# Side-chain swaps in a nanobody directed at a Pseudomonas AraC family regulator

A small serine, set where a helix gives way to a loop, marks the site examined here. It belongs to an AraC family transcriptional regulator from Pseudomonas sp. v388, possibly represented by just one domain. The binder was a 112-residue nanobody. All structures and effects on binding came from computation, and none was measured.

Target sequence: MMNSITRPLSISQVAQGCSLSRSHFSRAFKKNTGYSPQDWFLHAKIERSKQLLESGMPITQVSLECGFADQSHFTRTFTRKTGQSPMAWRRAQIRD

Starting nanobody: EVQLVESGGGLVQAGGSLRLSCVASGITISNNIMAWYRQPPGNERDWVATIRRGKTYYADSVKGRFTVSRDNAKNTLYLQMNSLEPEDTATYYCWDLNNRIWGQGTLVTVSS

Residues are numbered sequentially along each chain, without an antibody numbering scheme. In the starting model, the binder's framework Tyr37 and CDR2 Thr50 hydrogen-bonded to that serine, the target's Ser55, while the binder's Trp47 lay across target residues Gly56, Met57, Pro58 and Gln61. Each round altered the current lead, initially the starting nanobody, and was compared with it.

## 1. Position 52

The first swap put isoleucine in place of CDR2 Arg52, which had hydrogen-bonded to the target's Gln51 and packed against both it and the like-charged Arg48. The change was predicted to be neutral and was not kept. Isoleucine touched the target's Leu52 instead, so relief from repulsion may have been offset by the lost contacts.

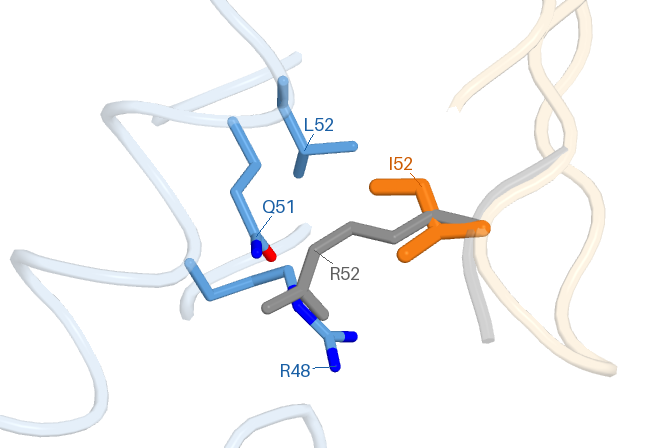
Isoleucine (orange) in place of Arg52 (gray), near target residues Arg48, Gln51 and Leu52 (blue), with the old binder laid onto the new pose. Throughout, dashed lines are the polar contacts of just the one model drawn; the discussion ignores those that don't recur across predictions.

## 2. Position 97

Phenylalanine was tried in place of CDR3 Leu97, which rested on the target's Gln51 and Glu54. It was predicted to impair binding severely. No reliable binding orientation emerged, perhaps because a rigid ring needed more room than the target helix allowed.

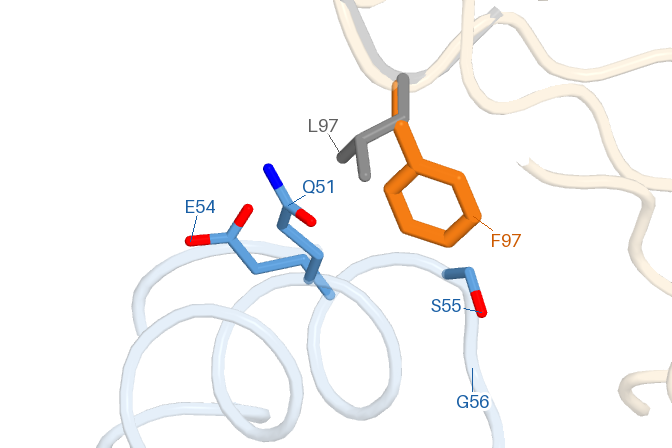
Phenylalanine in place of Leu97, overlaid on the earlier pose beside the target's Gln51, Glu54 and Ser55.

## 3. Positions 33 and 55

This round put tryptophan in place of CDR1 Ile33, which contacted the target's Gln51, and arginine in place of CDR2 Lys55, which grazed the target's Glu65. The pair was predicted to destabilize the complex greatly, and the binder's placement became uncertain. The indole's bulk was a plausible cause, although neither swap was tested alone.

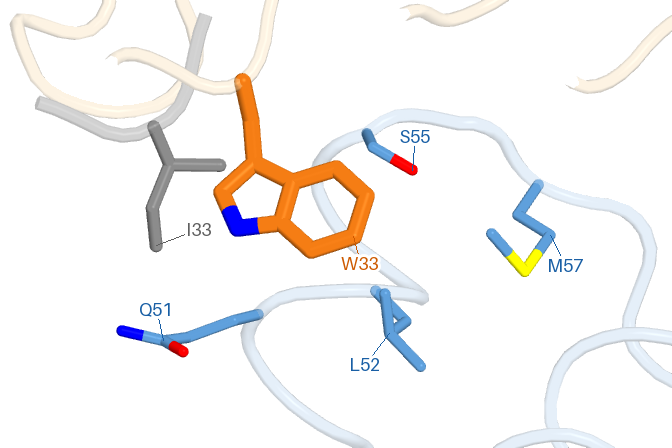
Tryptophan in place of Ile33, with the target's Gln51, Leu52 and Ser55.

## 4. Positions 55, 97 and 100

Leucine went in place of Lys55, alanine in place of Leu97, and lysine in place of CDR3 Arg100. On the target, the old residues had respectively brushed Glu65, packed against Gln51 and Glu54, and hydrogen-bonded to Gln93. Together the swaps were predicted to improve binding, and this variant became the current lead.

The binder's Leu55 made no lasting contact, but Ala97 still touched the target's Glu54, and Lys100 formed a salt bridge to that glutamate while retaining a hydrogen bond to Gln93. The binder's Ala35 now met the target's Ser55, and its Trp95 gained a hydrogen bond to the target's Glu54 backbone and packing against Ile94. A smaller residue at 97 may have let the surfaces close up, but no single swap could be credited.

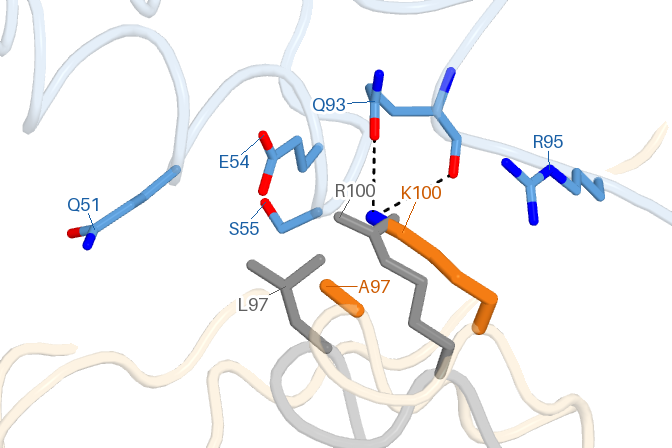
Lysine in place of Arg100 and alanine in place of Leu97, near the target's Gln51, Glu54 and Gln93.

## 5. Positions 53, 95 and 97

Serine was introduced in place of CDR2 Arg53, tyrosine in place of CDR3 Trp95, and glycine in place of Ala97. The arginine had no persistent partner, whereas the tryptophan engaged the target's Glu54, Ser55 and Ile94, and the alanine touched Glu54. The combination was predicted to be highly deleterious and gave no dependable model of the complex. Losing the indole's hydrogen bond or loosening CDR3 with glycine could each have contributed.

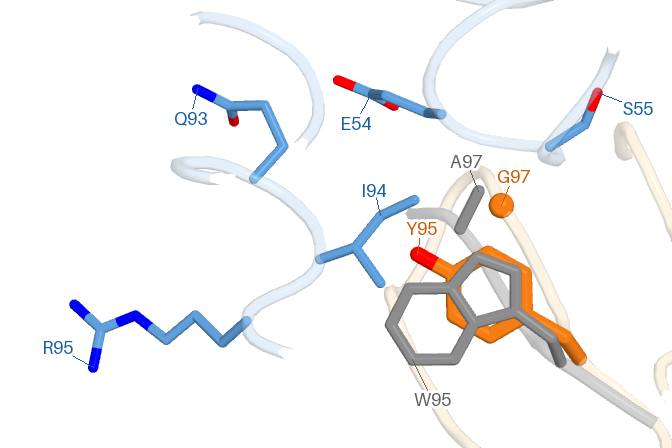
Tyrosine in place of Trp95 and glycine in place of Ala97, with the target's Glu54, Ser55 and Ile94.

## 6. Positions 53 and 57

Next came lysine in place of the non-contacting Arg53 and threonine in place of CDR2 Tyr57. The tyrosine had hydrogen-bonded to the target's Arg48 and covered its Leu52, Met57 and Glu65. Binding was predicted to be much impaired, and the orientation was unresolved. Threonine was probably too short to span that partly hydrophobic patch, though its effect was not isolated.

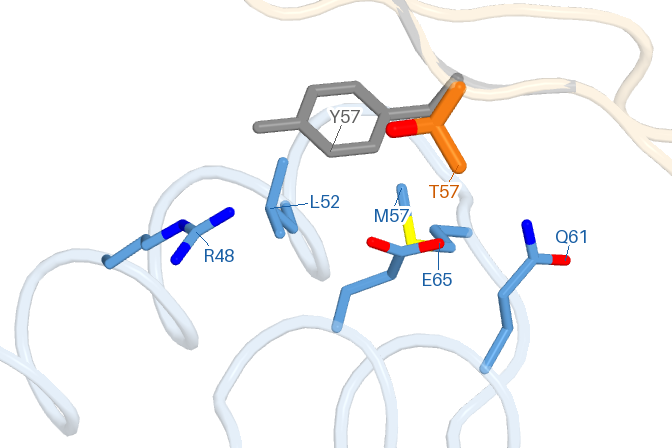
Threonine in place of Tyr57, superimposed on the earlier pose near the target's Arg48, Leu52, Met57 and Glu65.

## 7. Positions 35, 95 and 97

This variant carried leucine in place of CDR1 Ala35, tyrosine in place of Trp95, and isoleucine in place of Ala97. All the original residues had lain against the target's Glu54 or Ser55. The swaps were predicted to destabilize the complex severely. With no convincing pose to inspect, crowding at the former alanines and loss of the indole both remained possible explanations.

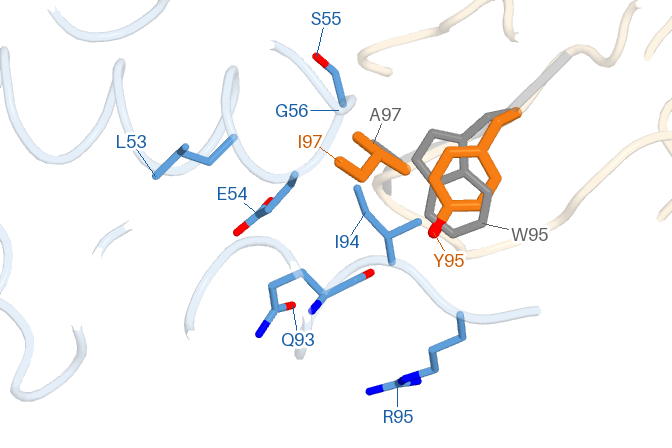
Isoleucine in place of Ala97 and tyrosine in place of Trp95, laid onto the earlier pose by the target's Glu54, Ser55 and Ile94.

## 8. Positions 33, 35 and 58

Tyrosine in place of Ile33 was combined with glycine in place of Ala35 and asparagine in place of CDR2 Tyr58. The old residues had contacted the target's Gln51, Ser55 and Gln61, respectively, the last through the binder's backbone. A strongly deleterious effect was predicted, and the binder could not be placed with confidence. Added bulk at 33 or a missing methyl at 35 might have spoiled the fit.

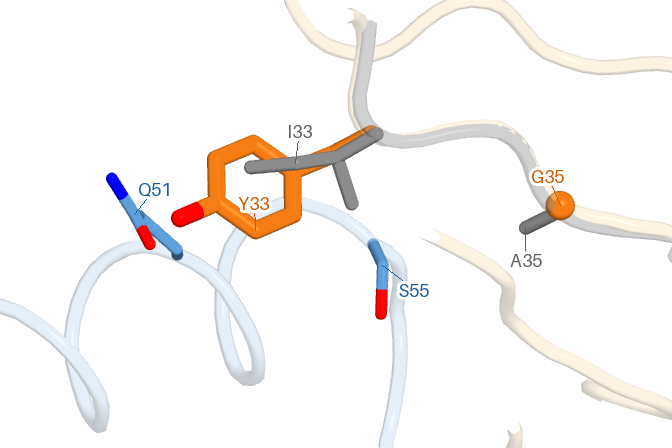
Tyrosine in place of Ile33 and glycine in place of Ala35, overlaid on the earlier pose with the target's Gln51 and Ser55.

## 9. Position 52

Leucine was tested in place of Arg52, which still bonded to the target's Gln51 and sat close to its Arg48. This swap was predicted to stabilize the complex and was carried forward. Leucine packed against both target residues without bringing a positive charge. Isoleucine had made neither contact, so shape probably mattered as well as charge, although the two were tested in different backgrounds. Elsewhere, the binder's Arg45 gained a salt bridge to the target's Asp96, while its Lys100 lost the one to Glu54.

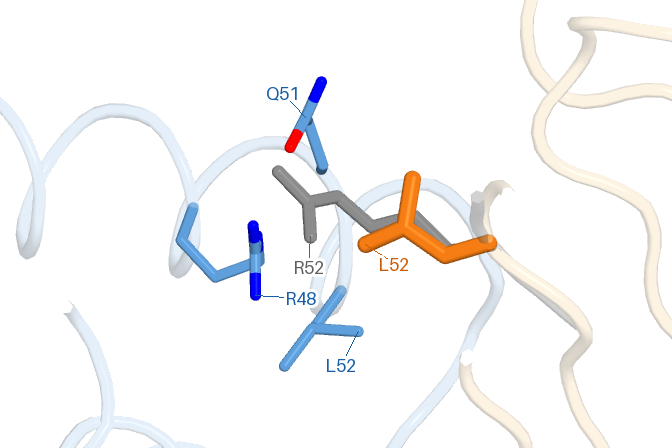
Leucine in place of Arg52, beside the target's Arg48, Gln51 and Leu52.

## 10. Position 57

Valine was put in place of Tyr57, whose ring lay on the target's Leu52, Met57 and Glu65. The swap was predicted to impair binding greatly. The binder shifted, bringing valine against the target's Pro58 and Gln61. Despite some new contacts, the binder's Arg45 lost its salt bridge, and its Trp47 and Leu52 parted from the target's Gln61 and Gln51, respectively. As with threonine, a short branched side chain apparently could not substitute for the ring.

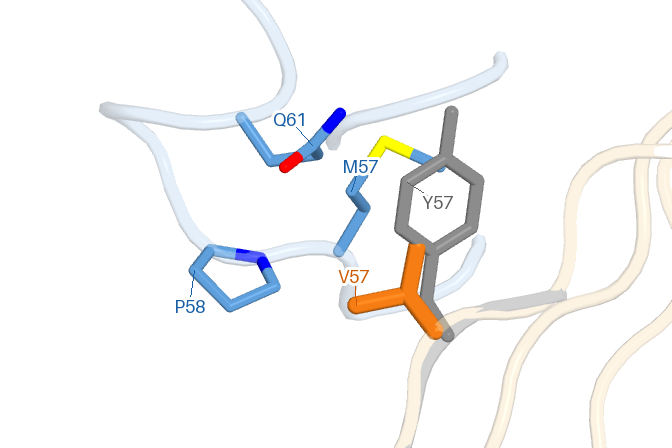
Valine in place of Tyr57, near the target's Met57, Pro58 and Gln61, with the old binder laid onto the new pose.

## 11. Positions 55 and 58

This round placed serine in place of the binder's Leu55, which just reached the target's Arg48, and lysine in place of Tyr58, whose backbone bonded to the target's Gln61. The pair was predicted to be deleterious. The serine found no steady partner and the lysine preserved the backbone hydrogen bond, so the contacts did not explain the result.

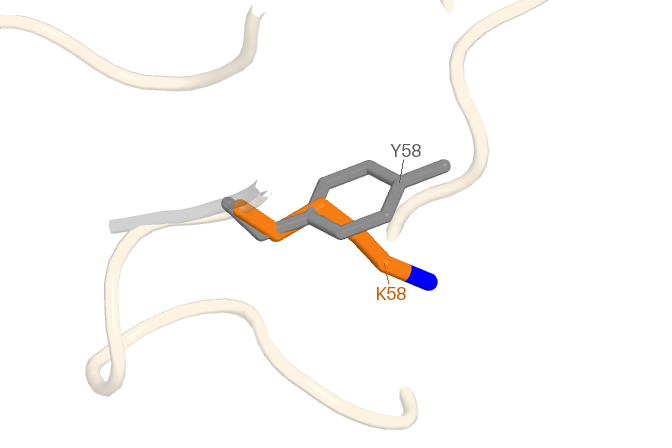
Lysine in place of Tyr58, with no target residue near enough to be drawn.

## 12. Positions 33, 52 and 97

Proline went in place of Ile33, arginine in place of the binder's Leu52, and leucine in place of Ala97. Between them, the outgoing residues had touched the target's Arg48, Gln51 and Glu54. The complex was predicted to be greatly destabilized, with no well-defined arrangement. Proline may have distorted CDR1, while the two reversions restored a like charge and a larger side chain.

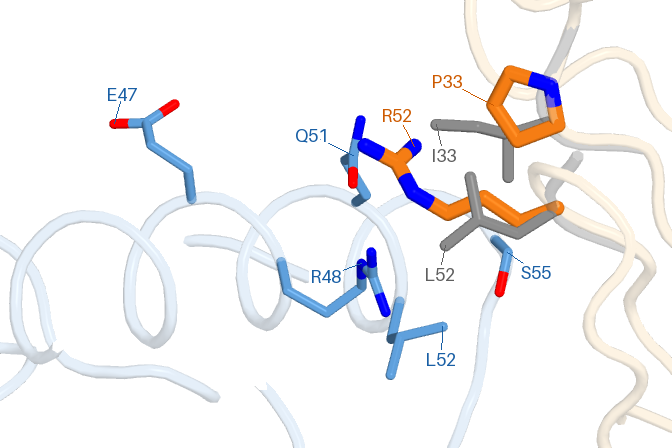
Arginine in place of Leu52 and proline in place of Ile33, superimposed on the earlier pose near the target's Arg48 and Gln51.

## 13. Positions 33 and 59

Threonine was tried in place of Ile33, which packed against the target's Gln51, together with leucine in place of CDR2 Ala59, which skimmed the target's Gln61. The swaps were predicted to be beneficial, and both entered the current lead. Thr33 only lightly touched the target's Gln51 and Ser55, and Leu59 had no stable contact. However, the binder's Leu52 now met the target's Leu52, and Lys100 regained its salt bridge to the target's Glu54. The benefit may thus have been indirect, and could not be assigned to either swap.

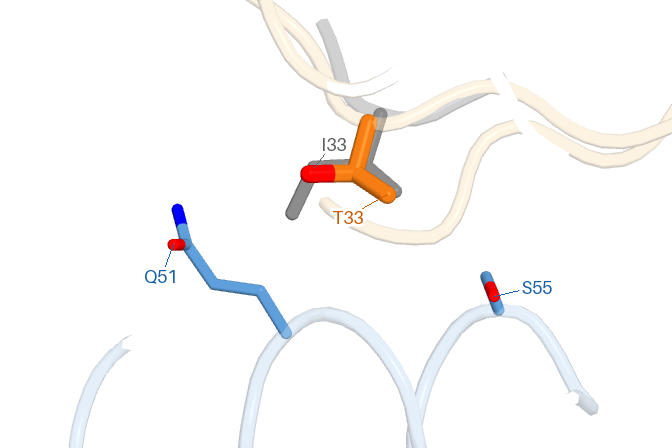
Threonine in place of Ile33, with the target's Gln51 and Ser55.

## 14. Position 35

Valine was introduced in place of Ala35, whose methyl group rested on the target's Ser55. This modest enlargement was predicted to impair binding severely. Valine still touched the serine, but the binder's Tyr37 stopped packing there, and Trp95 and Ala97 lost their respective hydrogen bond and packing with the target's Glu54. The extra methyl groups seemed to wedge the surfaces apart.

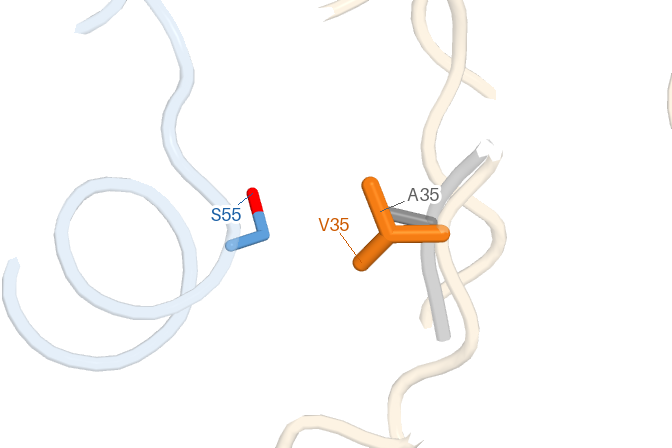
Valine in place of Ala35, next to the target's Ser55.

## 15. Positions 35, 50 and 97

The swaps here were tryptophan in place of Ala35, serine in place of Thr50, and asparagine in place of Ala97. Each old residue had touched the target's Ser55, with Thr50 also hydrogen-bonding to it and Ala97 reaching Glu54. The set was predicted to be highly deleterious and yielded no trustworthy pose. An indole seemed unlikely to fit where valine had not, though the other swaps may have contributed.

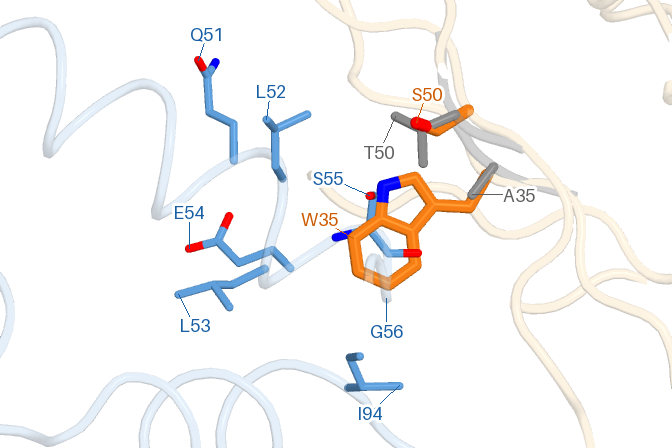
Tryptophan in place of Ala35 and serine in place of Thr50, laid onto the earlier pose around the target's Glu54, Ser55 and Gly56.

## 16. Positions 35 and 52

Valine in place of Ala35, beside the target's Ser55, was paired with serine in place of the binder's Leu52, which lay on the target's Gln51 and Leu52. Marked destabilization of the complex was predicted, and the orientation was left in doubt. Valine alone had already fared badly, so the cost of losing the leucine remained unclear.

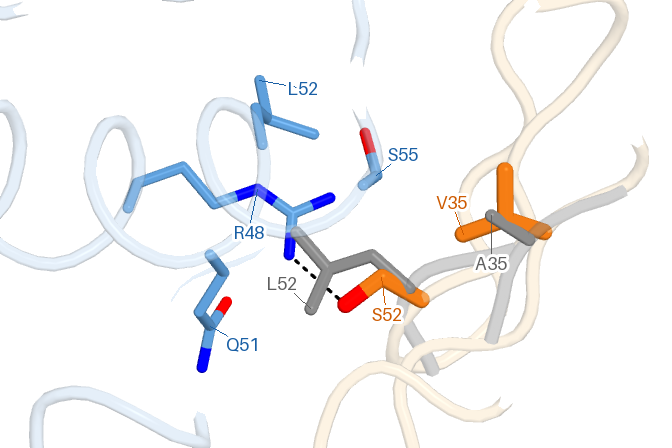
Serine in place of Leu52 and valine in place of Ala35, with the target's Gln51, Leu52 and Ser55.

## 17. Position 35

Leucine alone was put in place of Ala35, the binder's methyl contact with the target's Ser55. It was predicted to impair binding drastically. No credible complex was obtained, consistent with a space too tight for larger side chains.

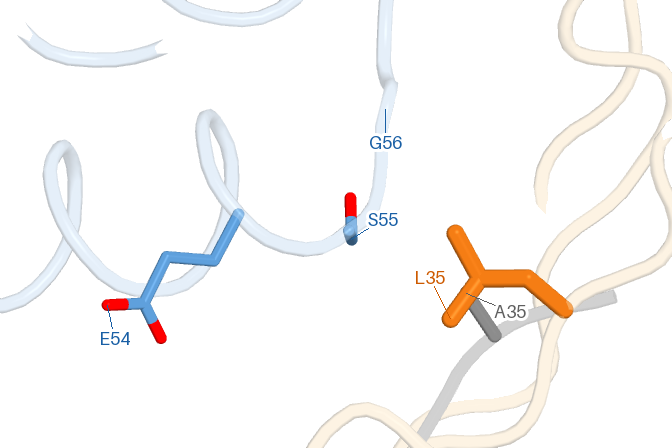
Leucine in place of Ala35, overlaid on the earlier pose near the target's Glu54, Ser55 and Gly56.

## 18. Positions 50 and 95

Tyrosine went in place of Thr50, which hydrogen-bonded to the target's Ser55, and isoleucine in place of Trp95, which engaged the target's Glu54, Ser55 and Ile94. The pair was predicted to be strongly deleterious. The modelled binder moved to another surface, with Tyr50 against the target's Leu20, Phe25 and Phe29, and Ile95 against its Trp40. These hydrophobic contacts apparently did not compensate for the lost fit around the serine.

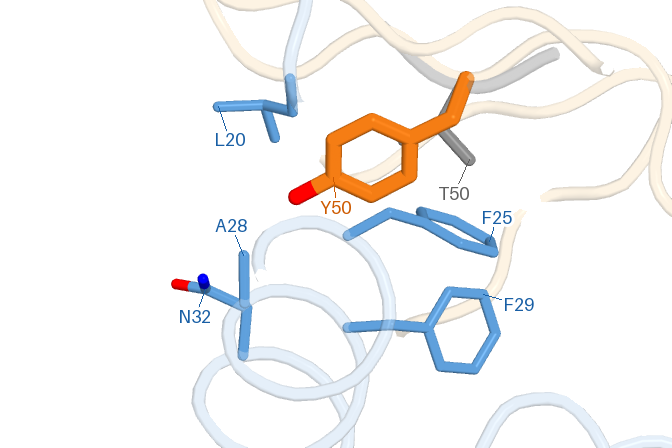
Tyrosine in place of Thr50, near the target's Leu20, Phe25 and Phe29, with the old binder laid onto the new pose.

## 19. Position 100

Glutamate was tested in place of Lys100, which formed a salt bridge with the target's Glu54 and a hydrogen bond with its Gln93. The charge reversal was predicted to destabilize the complex substantially. Glutamate retained only a glancing contact with Gln93, although the binder's Leu52 regained packing on the target's Arg48. Since the lead from round 9 had managed without the salt bridge, repulsion from Glu54 and the lost hydrogen bond probably mattered too.

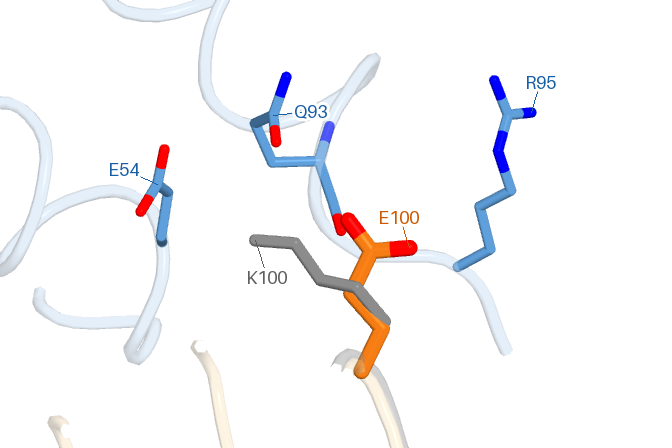
Glutamate in place of Lys100, with the target's Glu54, Gln93 and Arg95.

## The best design and what the target favors

The best design was that of round 13, which differed from the start in carrying Thr33, Leu52, Leu55, Leu59, Ala97 and Lys100. Its interface was modelled with confidence, and it was predicted to bind far better than the starting nanobody.

Final nanobody: EVQLVESGGGLVQAGGSLRLSCVASGITISNNTMAWYRQPPGNERDWVATILRGLTYYLDSVKGRFTVSRDNAKNTLYLQMNSLEPEDTATYYCWDANNKIWGQGTLVTVSS

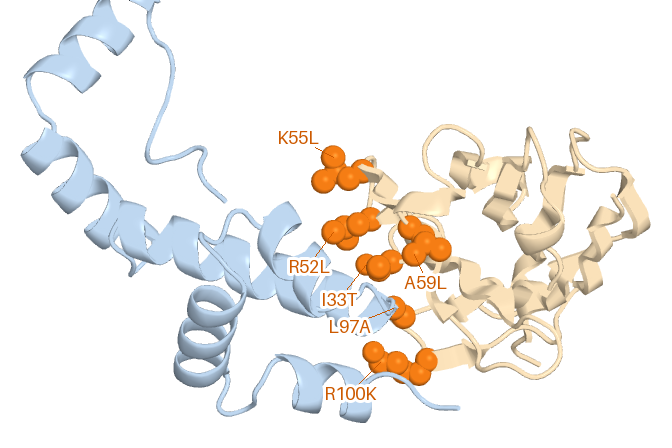
The final complex, with the target pale blue, the binder pale orange and side chains that differ from the start as orange spheres.

The predictions favored a close fit around the target's Glu54 and Ser55, with alanine at binder positions 35 and 97 and hydrogen bonds from Tyr37, Thr50 and Trp95. Nearby, they favored the aromatic Tyr57 over the target's Leu52 and Met57, an uncharged leucine at binder position 52 near the target's Arg48 and Gln51, and a positive side chain at 100 facing the target's Glu54 and Gln93. The binder's Trp47, on the target's Gly56–Pro58 loop, and Trp102, beside the target's Arg95 and Asp96, completed the interface along with the backbone of Tyr58, although neither tryptophan was varied.

The clearest things to avoid, each predicted to be deleterious on its own, were valine or leucine at binder position 35, phenylalanine at 97, valine at 57 and glutamate at 100. The predictions also leaned against large rings at 33 and against replacing Thr50 or Trp95, but that evidence came only from combined swaps.